Researcher: The target is ubiquitin-like protein 5 from Chromadorea: MASQTQGIQQLLAAEKRAAEKINEARKRKNQHLSPSEASKPLFSDRFRRVPKPVKMIEVTVNDRLGKKVRVKCNPNDTIGDLKKLIAAQTGTRHEKIVLKKWYVIYKDHITLMDYEIHDGFNFELYYQ

The starting binder is a nanobody: EVQLVESGGGLVQAGGSLRLSCVASGILSRDYANAWYRQPPGNERDWVATILGSRTGYADSVKGRFTVSRDNAKNTLYLQMNSLEPEDTATYYCWDEYYNIWGQGTLVTVSS

Folding the sequences together gives this model.
Amino acid sequence: MASQTQGIQQLLAAEKRAAEKINEARKRKNQHLSPSEASKPLFSDRFRRVPKPVKMIEVTVNDRLGKKVRVKCNPNDTIGDLKKLIAAQTGTRHEKIVLKKWYVIYKDHITLMDYEIHDGFNFELYYQ
Amino acid sequence: EVQLVESGGGLVQAGGSLRLSCVASGILSRDYANAWYRQPPGNERDWVATILGSRTGYADSVKGRFTVSRDNAKNTLYLQMNSLEPEDTATYYCWDEYYNIWGQGTLVTVSS
Repeated sequence: MASQTQGIQQLLAAEKRAAEKINEARKRKNQHLSPSEASKPLFSDRFRRVPKPVKMIEVTVNDRLGKKVRVKCNPNDTIGDLKKLIAAQTGTRHEKIVLKKWYVIYKDHITLMDYEIHDGFNFELYYQ
Repeated sequence: EVQLVESGGGLVQAGGSLRLSCVASGILSRDYANAWYRQPPGNERDWVATILGSRTGYADSVKGRFTVSRDNAKNTLYLQMNSLEPEDTATYYCWDEYYNIWGQGTLVTVSS
């Protein structure tokens, strides 16, 4: 009984720390992106953005019990897309899933590519 | 209350084929995933295949042999199982993410 309460408190504390680190990561990402100029490609550059063949990657997702799930995905997938694939392999709803690494909680609308997630990357899986 | 009902299971010889169906009593959302799982006798329920919109995924043990599909007009999921092996013997369940519900399962027995 005490270990269940301690585990719940640890989960809540991890969620608090992760939320703080999302704010820090968001500030760092805003610093790395020039707000108006970096997000607006030149018209001539549009002809150079021919879609590349997408090579699938495989990521792993570990829960707090050490259970590992391997998921094939595209670098162009968003984190939200990835959560749906994980949900299907775990029998859970994707809205319940939180993906973390270290102190960063990954946001649904950002792509794996923009987060620089590569083949073999390991996520920590949490439920909310 | 939405329910899922699997059908199409039965006894089949190794190397044979079966097509499983899963009929939903409600509308299945393309924004949410559907999946097939299987539970071999005396074992845990294992993921088999996923469909999410146009996207599909398969467990390594069935890749190239099984095909998941969905008929949105009929609210029906399918699992086409080819080149069946005795190790495919299991109760097969369909799952819907949005409602977070399972069917009652359909038994597939593959004899050698």

How does it sit, with each chain numbered sequentially?

Modeller: Every structure and binding outcome here comes from computation, with no laboratory measurement behind it. The binder lies against the target's helix around K84 to T90. Binder Y37 hydrogen-bonds to the backbone at the helix's end, with W47, T50, L52 and W95 packed along this stretch. Binder Y32, E97 and N100 cover target R93 to E95.

Researcher: With that as the reference, what do R55Y and W95H do together?

Modeller: Binder R55 forms a salt bridge with target D77, and W95 rests on target A87, A88, G91 and T92. Predicted affinity falls sharply. The mutant cannot be placed reliably, so contacts cannot tell us which substitution is responsible.

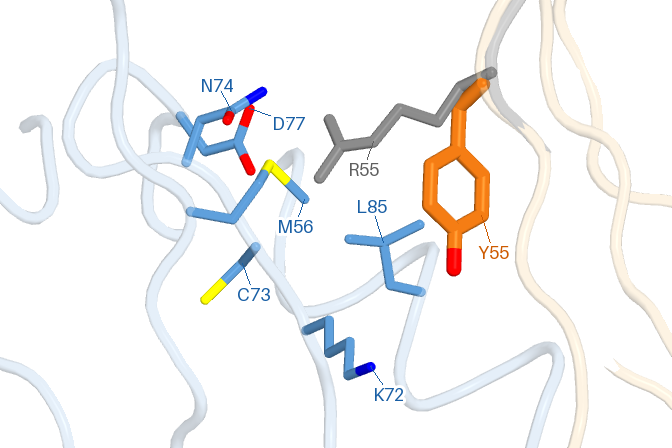
R55Y near target K72, D77 and L85, with the mutant overlaid on the reference pose, the old side chain gray, the new one orange and target residues blue. The close-ups each come from a single predicted structure, whose polar contacts are dashed; some don't hold up in repeat predictions, and the text doesn't count them.

Researcher: And N100Y?

Modeller: Binder N100, in CDR3, leans on target R93. Predicted binding is much weaker. The tyrosine hydrogen-bonds to the backbone of target G91 and packs against T92 and R93, but binder Y32 loses target E95 and binder W95 loses target T92. The ring may unsettle its neighbours.

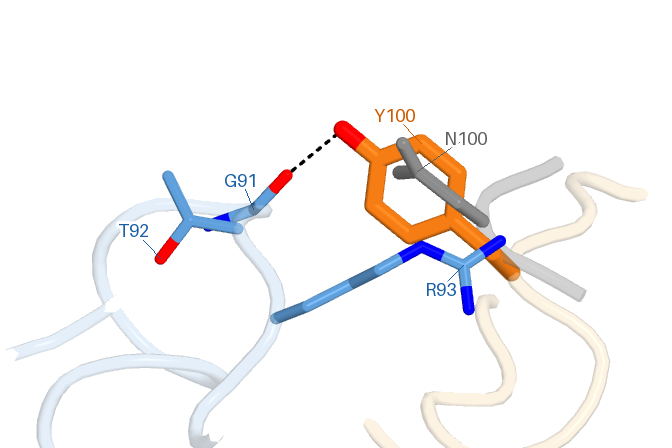
N100Y beside target G91, T92 and R93.

Researcher: What about N34T, G57Q and N100Y together?

Modeller: Binder N34 and G57 make no lasting contact, while N100 meets target R93. Predicted affinity rises, and this mutant becomes the reference. Binder Y100 makes the same contacts as it does alone, and T34 has no steady partner. Q57, in CDR2, hydrogen-bonds to the backbone of target K72 and touches L85. That added anchor is a plausible cause, though its effect is not separated from that of N34T.

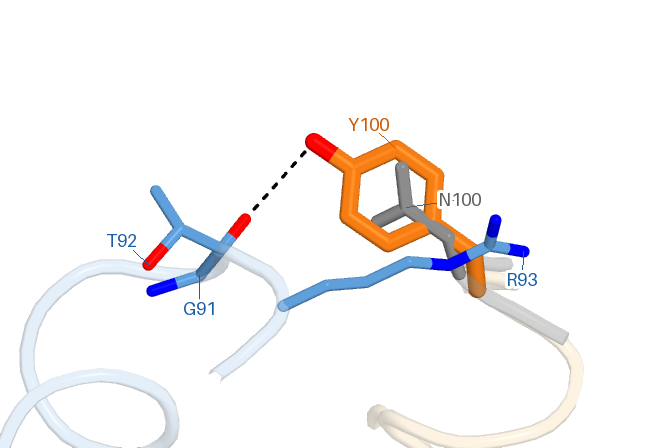
N100Y in the triple mutant, with target G91, T92 and R93.

Researcher: How does E97I fare?

Modeller: Binder E97 lies against target R93 and H94 and hydrogen-bonds to H94, although it is near the like charge of target E95. There is a large fall in predicted affinity. The isoleucine turns to target A87 and A88, the binder shifts, and its Y32 loses target E95. The glutamate's hydrogen bonds probably help position this reference.

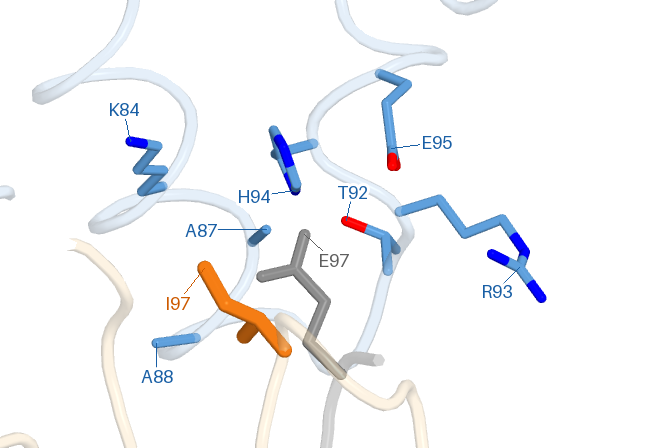
E97I among target A87, A88, R93, H94 and E95.

Researcher: And W95F?

Modeller: Binder W95 now covers target A88, G91 and T92. Predicted binding is weaker. Phenylalanine reaches the same residues, perhaps filling the space less well, and binder Y32 again parts from target E95.

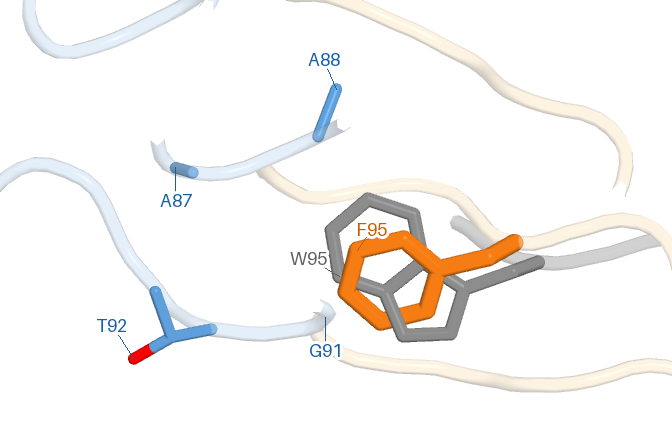
W95F with target A87, A88, G91 and T92.

Researcher: What happens with A35M?

Modeller: Binder A35 only grazes target A88. Predicted affinity falls steeply, and no dependable binding arrangement emerges. There is probably too little room for methionine so close to the helix.

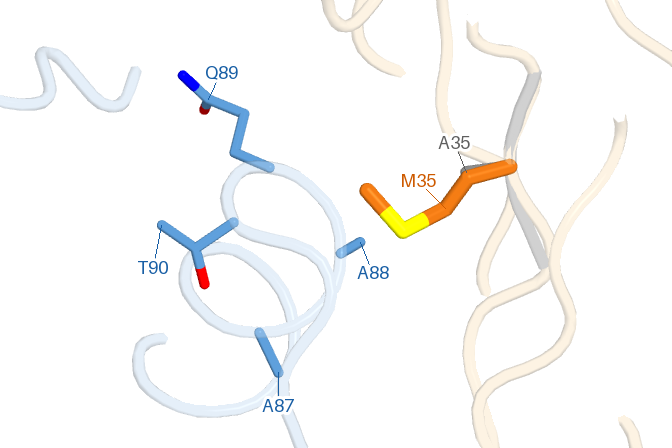
A35M overlaid on the reference pose, near target A87 to T90.

Researcher: What about Y100S?

Modeller: Binder Y100 bonds to the backbone of target G91 and lies along T92 and R93. Predicted binding is stronger, making this the new reference. Serine just brushes target R93, while binder W95 regains target A87 and gives up A88. A small residue may let CDR3 settle better despite touching less itself.

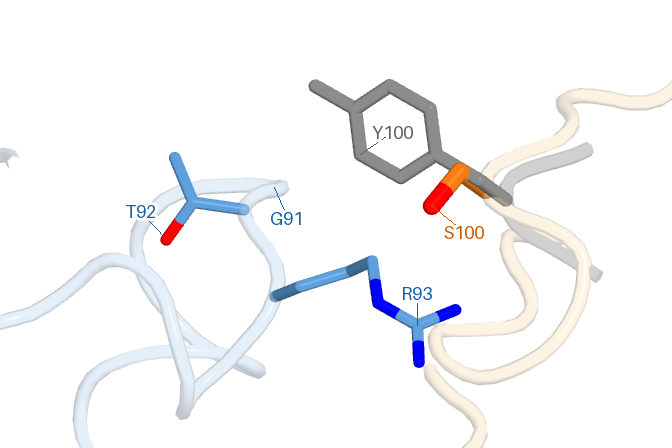
Y100S beside target G91, T92 and R93.

Researcher: Suppose Y32V, L52Y and R55L are combined?

Modeller: Binder Y32 hydrogen-bonds to target R93 and E95 and rests on H94. Binder L52 touches target K84, and R55 meets target D77 and L85. Predicted affinity falls a long way. The new Y52 bonds to target D81, and L55 packs against target M56, C73 and L85, but V32 has no steady contact and the salt bridge is gone. Those losses seem to outweigh the new packing.

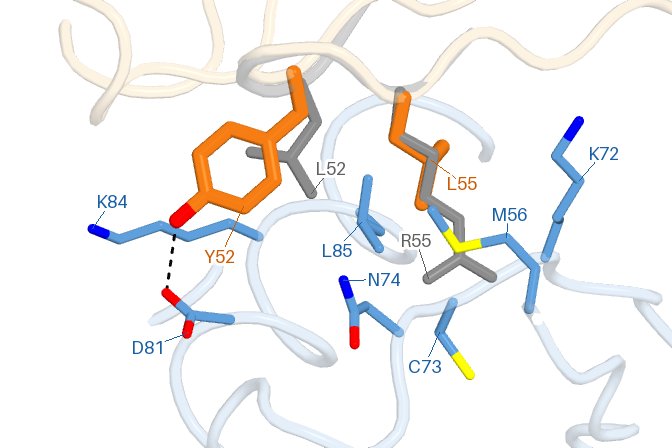
R55L and L52Y near target M56, C73, D81 and L85, with the old binder overlaid on the new pose.

Researcher: What does E97I do in the reference carrying S100?

Modeller: Binder E97 still holds target R93 and H94. Predicted binding is again far weaker. Isoleucine contacts target K84, A87 and H94, but that packing apparently cannot replace the lost hydrogen bonds, including the one from binder Y32 to target E95.

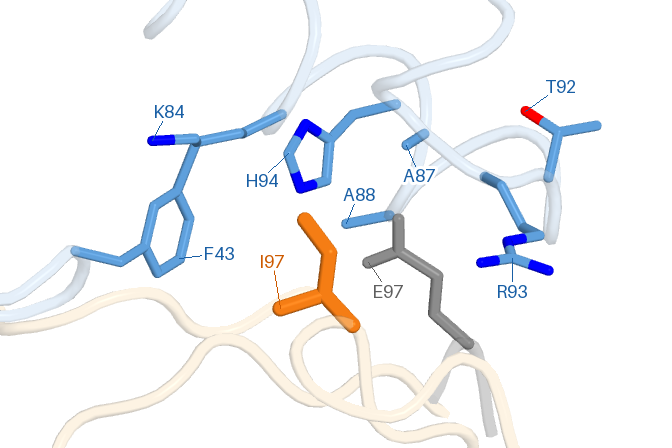
E97I with target K84, A87, R93 and H94.

Researcher: And D31W, Y32T and S100A?

Modeller: Binder D31 bonds to target K84 through its own backbone, Y32 spans target R93 to E95, and S100 skims target R93. Predicted affinity falls heavily. In the binder, W31 keeps the backbone bond and A100 touches target R93, but T32 loses the tyrosine's contacts. As with valine, removing the ring is a suspect, though neither mutant isolates it.

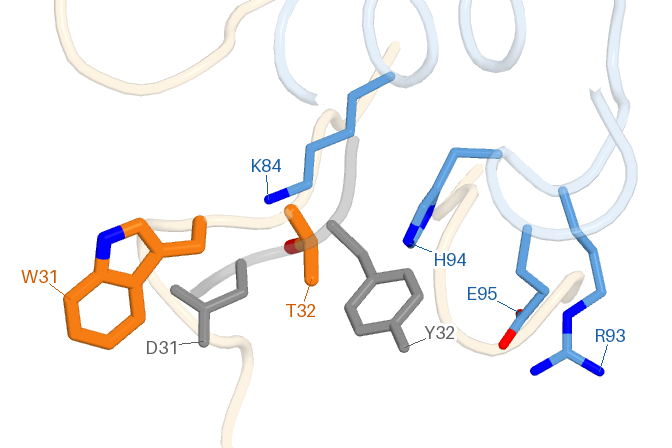
D31W and Y32T near target K84, R93, H94 and E95.

Researcher: How about A33P?

Modeller: Binder A33, in CDR1, sits on target A88. Predicted affinity is essentially unchanged, so the reference stays. Proline adds contact with target K84 while binder Y32 loses target E95, possibly an even trade.

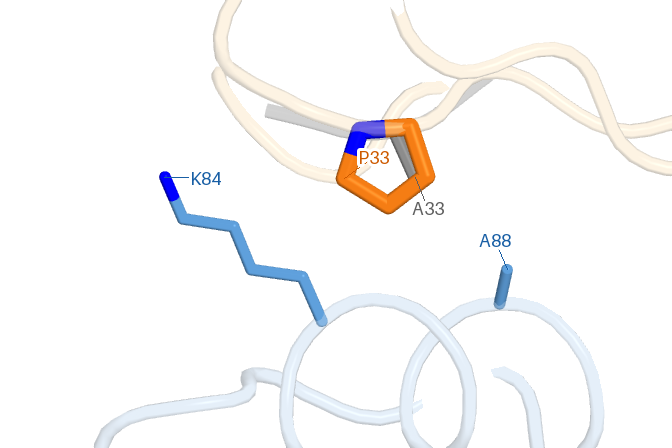
A33P with target K84 and A88.

Researcher: And A33P with E97I?

Modeller: Binder A33 touches target A88, and E97 engages target R93 and H94. Predicted affinity rises, and both substitutions enter the reference. Proline packs against target K84, L85 and A88, and isoleucine against target A87, A88 and H94. Neither helps alone, so they appear to cooperate as a nonpolar patch on the helix. Each separately costs binder Y32 its bond to target E95, and together they may pay that price only once.

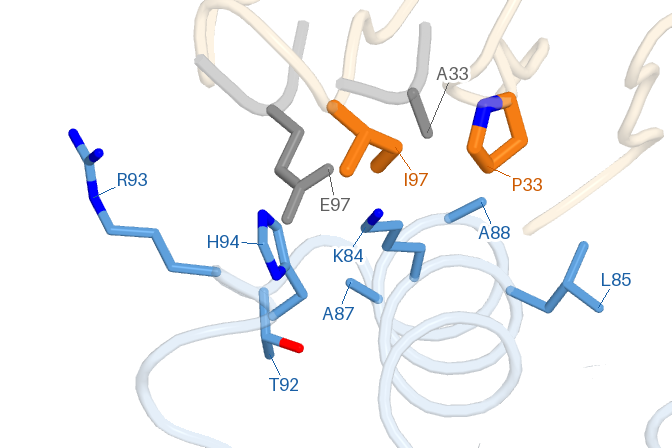
E97I and A33P beside target K84, L85, A87, A88 and H94.

Researcher: What do Y32R, P33T and T56I do?

Modeller: Binder Y32 now touches target K84 and H94, P33 sits on the helix, and the backbone of binder T56 bonds to target K72. Predicted binding is much weaker. No reliable placement is available to explain it, although disrupted CDR1 packing is one possibility.

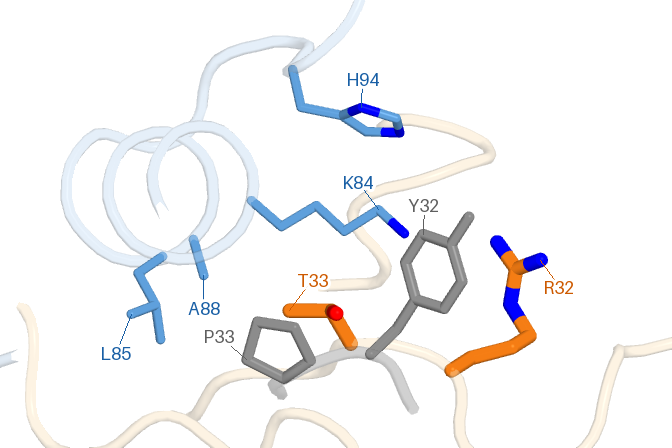
P33T and Y32R with target K84, L85, A88 and H94.

Researcher: What about R55Y with S100T?

Modeller: Binder R55 touches target M56 and pairs with D77, while S100 rests on target R93. Predicted binding holds about level, and the reference is kept. Tyrosine packs against target M56, K72 and L85 and bonds to the K72 backbone, which may offset the lost salt bridge. Threonine keeps the serine's contact.

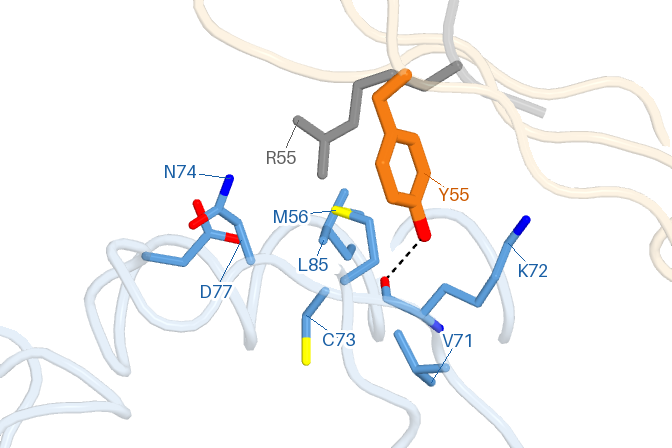
R55Y among target M56, K72, D77 and L85.

Researcher: And W95Y?

Modeller: Here binder W95 bonds to the backbone of target A87 and covers A88, G91 and T92. Predicted affinity hardly moves, so tryptophan stays. Tyrosine touches target G91 and bonds to the T92 backbone. Its hydroxyl may supply what phenylalanine lacks, though those mutants come from different references.

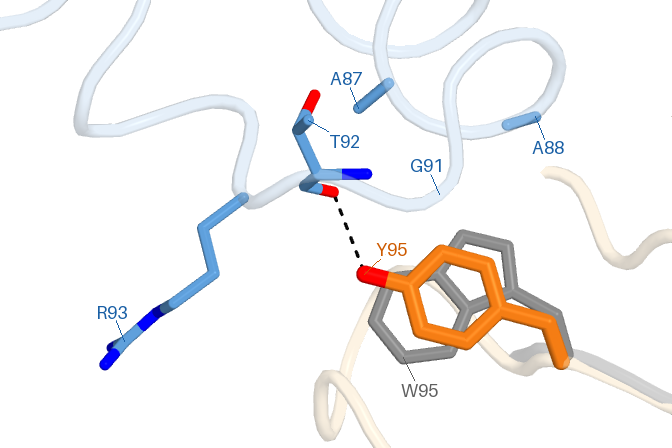
W95Y near target A87, A88, G91 and T92.

Researcher: How does P33D fare?

Modeller: Binder P33 lies against target K84, L85 and A88. Predicted affinity falls sharply. The binder moves, with D33 bonding to target S44 and D31 pairing with target R48. A charged carboxylate probably suits the largely nonpolar spot around target A88 poorly.

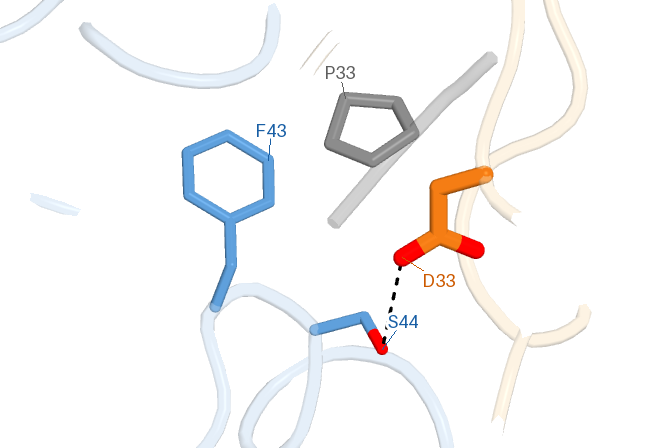
P33D near target F43 and S44, with the old binder overlaid on the new pose.

Researcher: What of R55M, Q57G and I97D?

Modeller: Binder R55 meets target M56 and D77, Q57 bonds to the target's strand backbone at R70 and K72, and I97 covers target A87, A88 and H94. Predicted binding is far weaker. In a shifted pose, binder M55 touches target K84, G57 grazes target F43, and D97 pairs with target R46. Removing several anchors at once likely dislodges the binder.

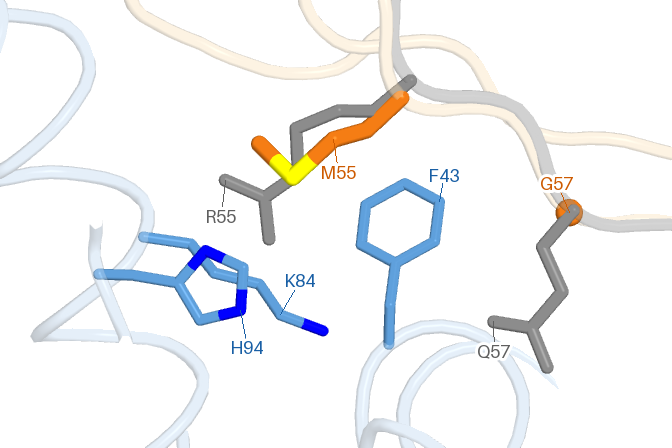
R55M and Q57G with target F43, K84 and H94, the old binder overlaid on the new pose.

Researcher: And Q57E with I97E?

Modeller: Binder Q57 holds the target's strand from R70 to K72, and I97 meets target A87, A88 and H94. Predicted affinity falls. Binder E97 recovers its bonds to target H94, but E57 loses the strand bonds. Glutamate lacks glutamine's hydrogen-bond donor, which may explain part of the decline.

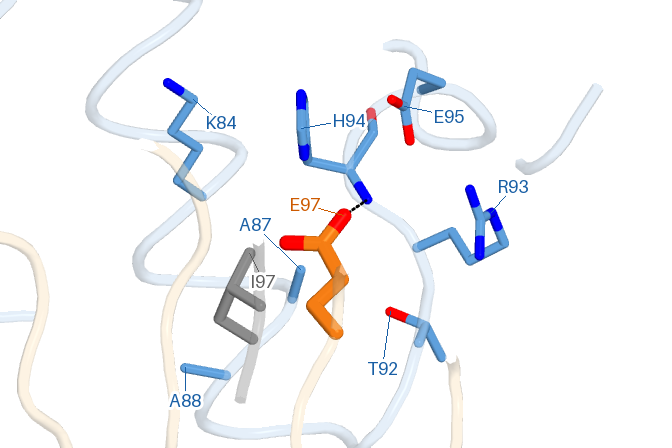
I97E among target A87, A88, R93, H94 and E95.

Researcher: Which design comes out best overall?

Modeller: The one carrying A33P, N34T, G57Q, E97I and N100S, whose predicted binding is far stronger than the starting design's: EVQLVESGGGLVQAGGSLRLSCVASGILSRDYPTAWYRQPPGNERDWVATILGSRTQYADSVKGRFTVSRDNAKNTLYLQMNSLEPEDTATYYCWDIYYSIWGQGTLVTVSS

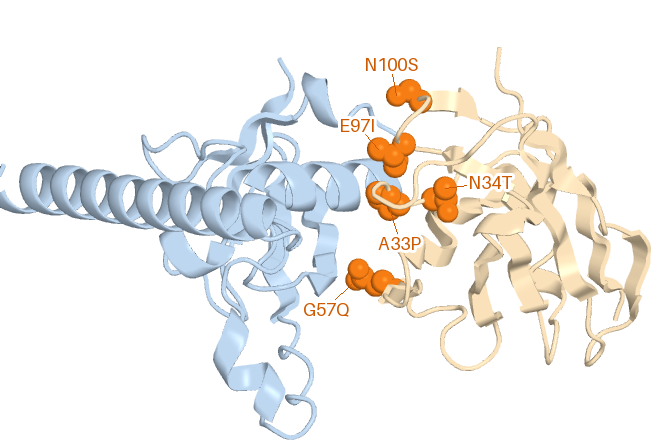
The whole final complex, with the target pale blue, the binder pale orange and side chains that differ from the start as orange spheres.

Researcher: What does this target want from a binder?

Modeller: The predictions favor close nonpolar packing around target A87 and A88, from binder P33 and I97 as a pair, a small A35, and tryptophan or tyrosine at 95. Binder Y37 hydrogen-bonds to the helix's end and Q57 to the target's strand. Nearby, the binder seems best served by tyrosine at 32, arginine or tyrosine at 55, and serine or threonine at 100. The predictions argue against bulk at binder position 35, aspartate at 33, phenylalanine at 95, tyrosine at 100, and isoleucine at 97 without proline at 33.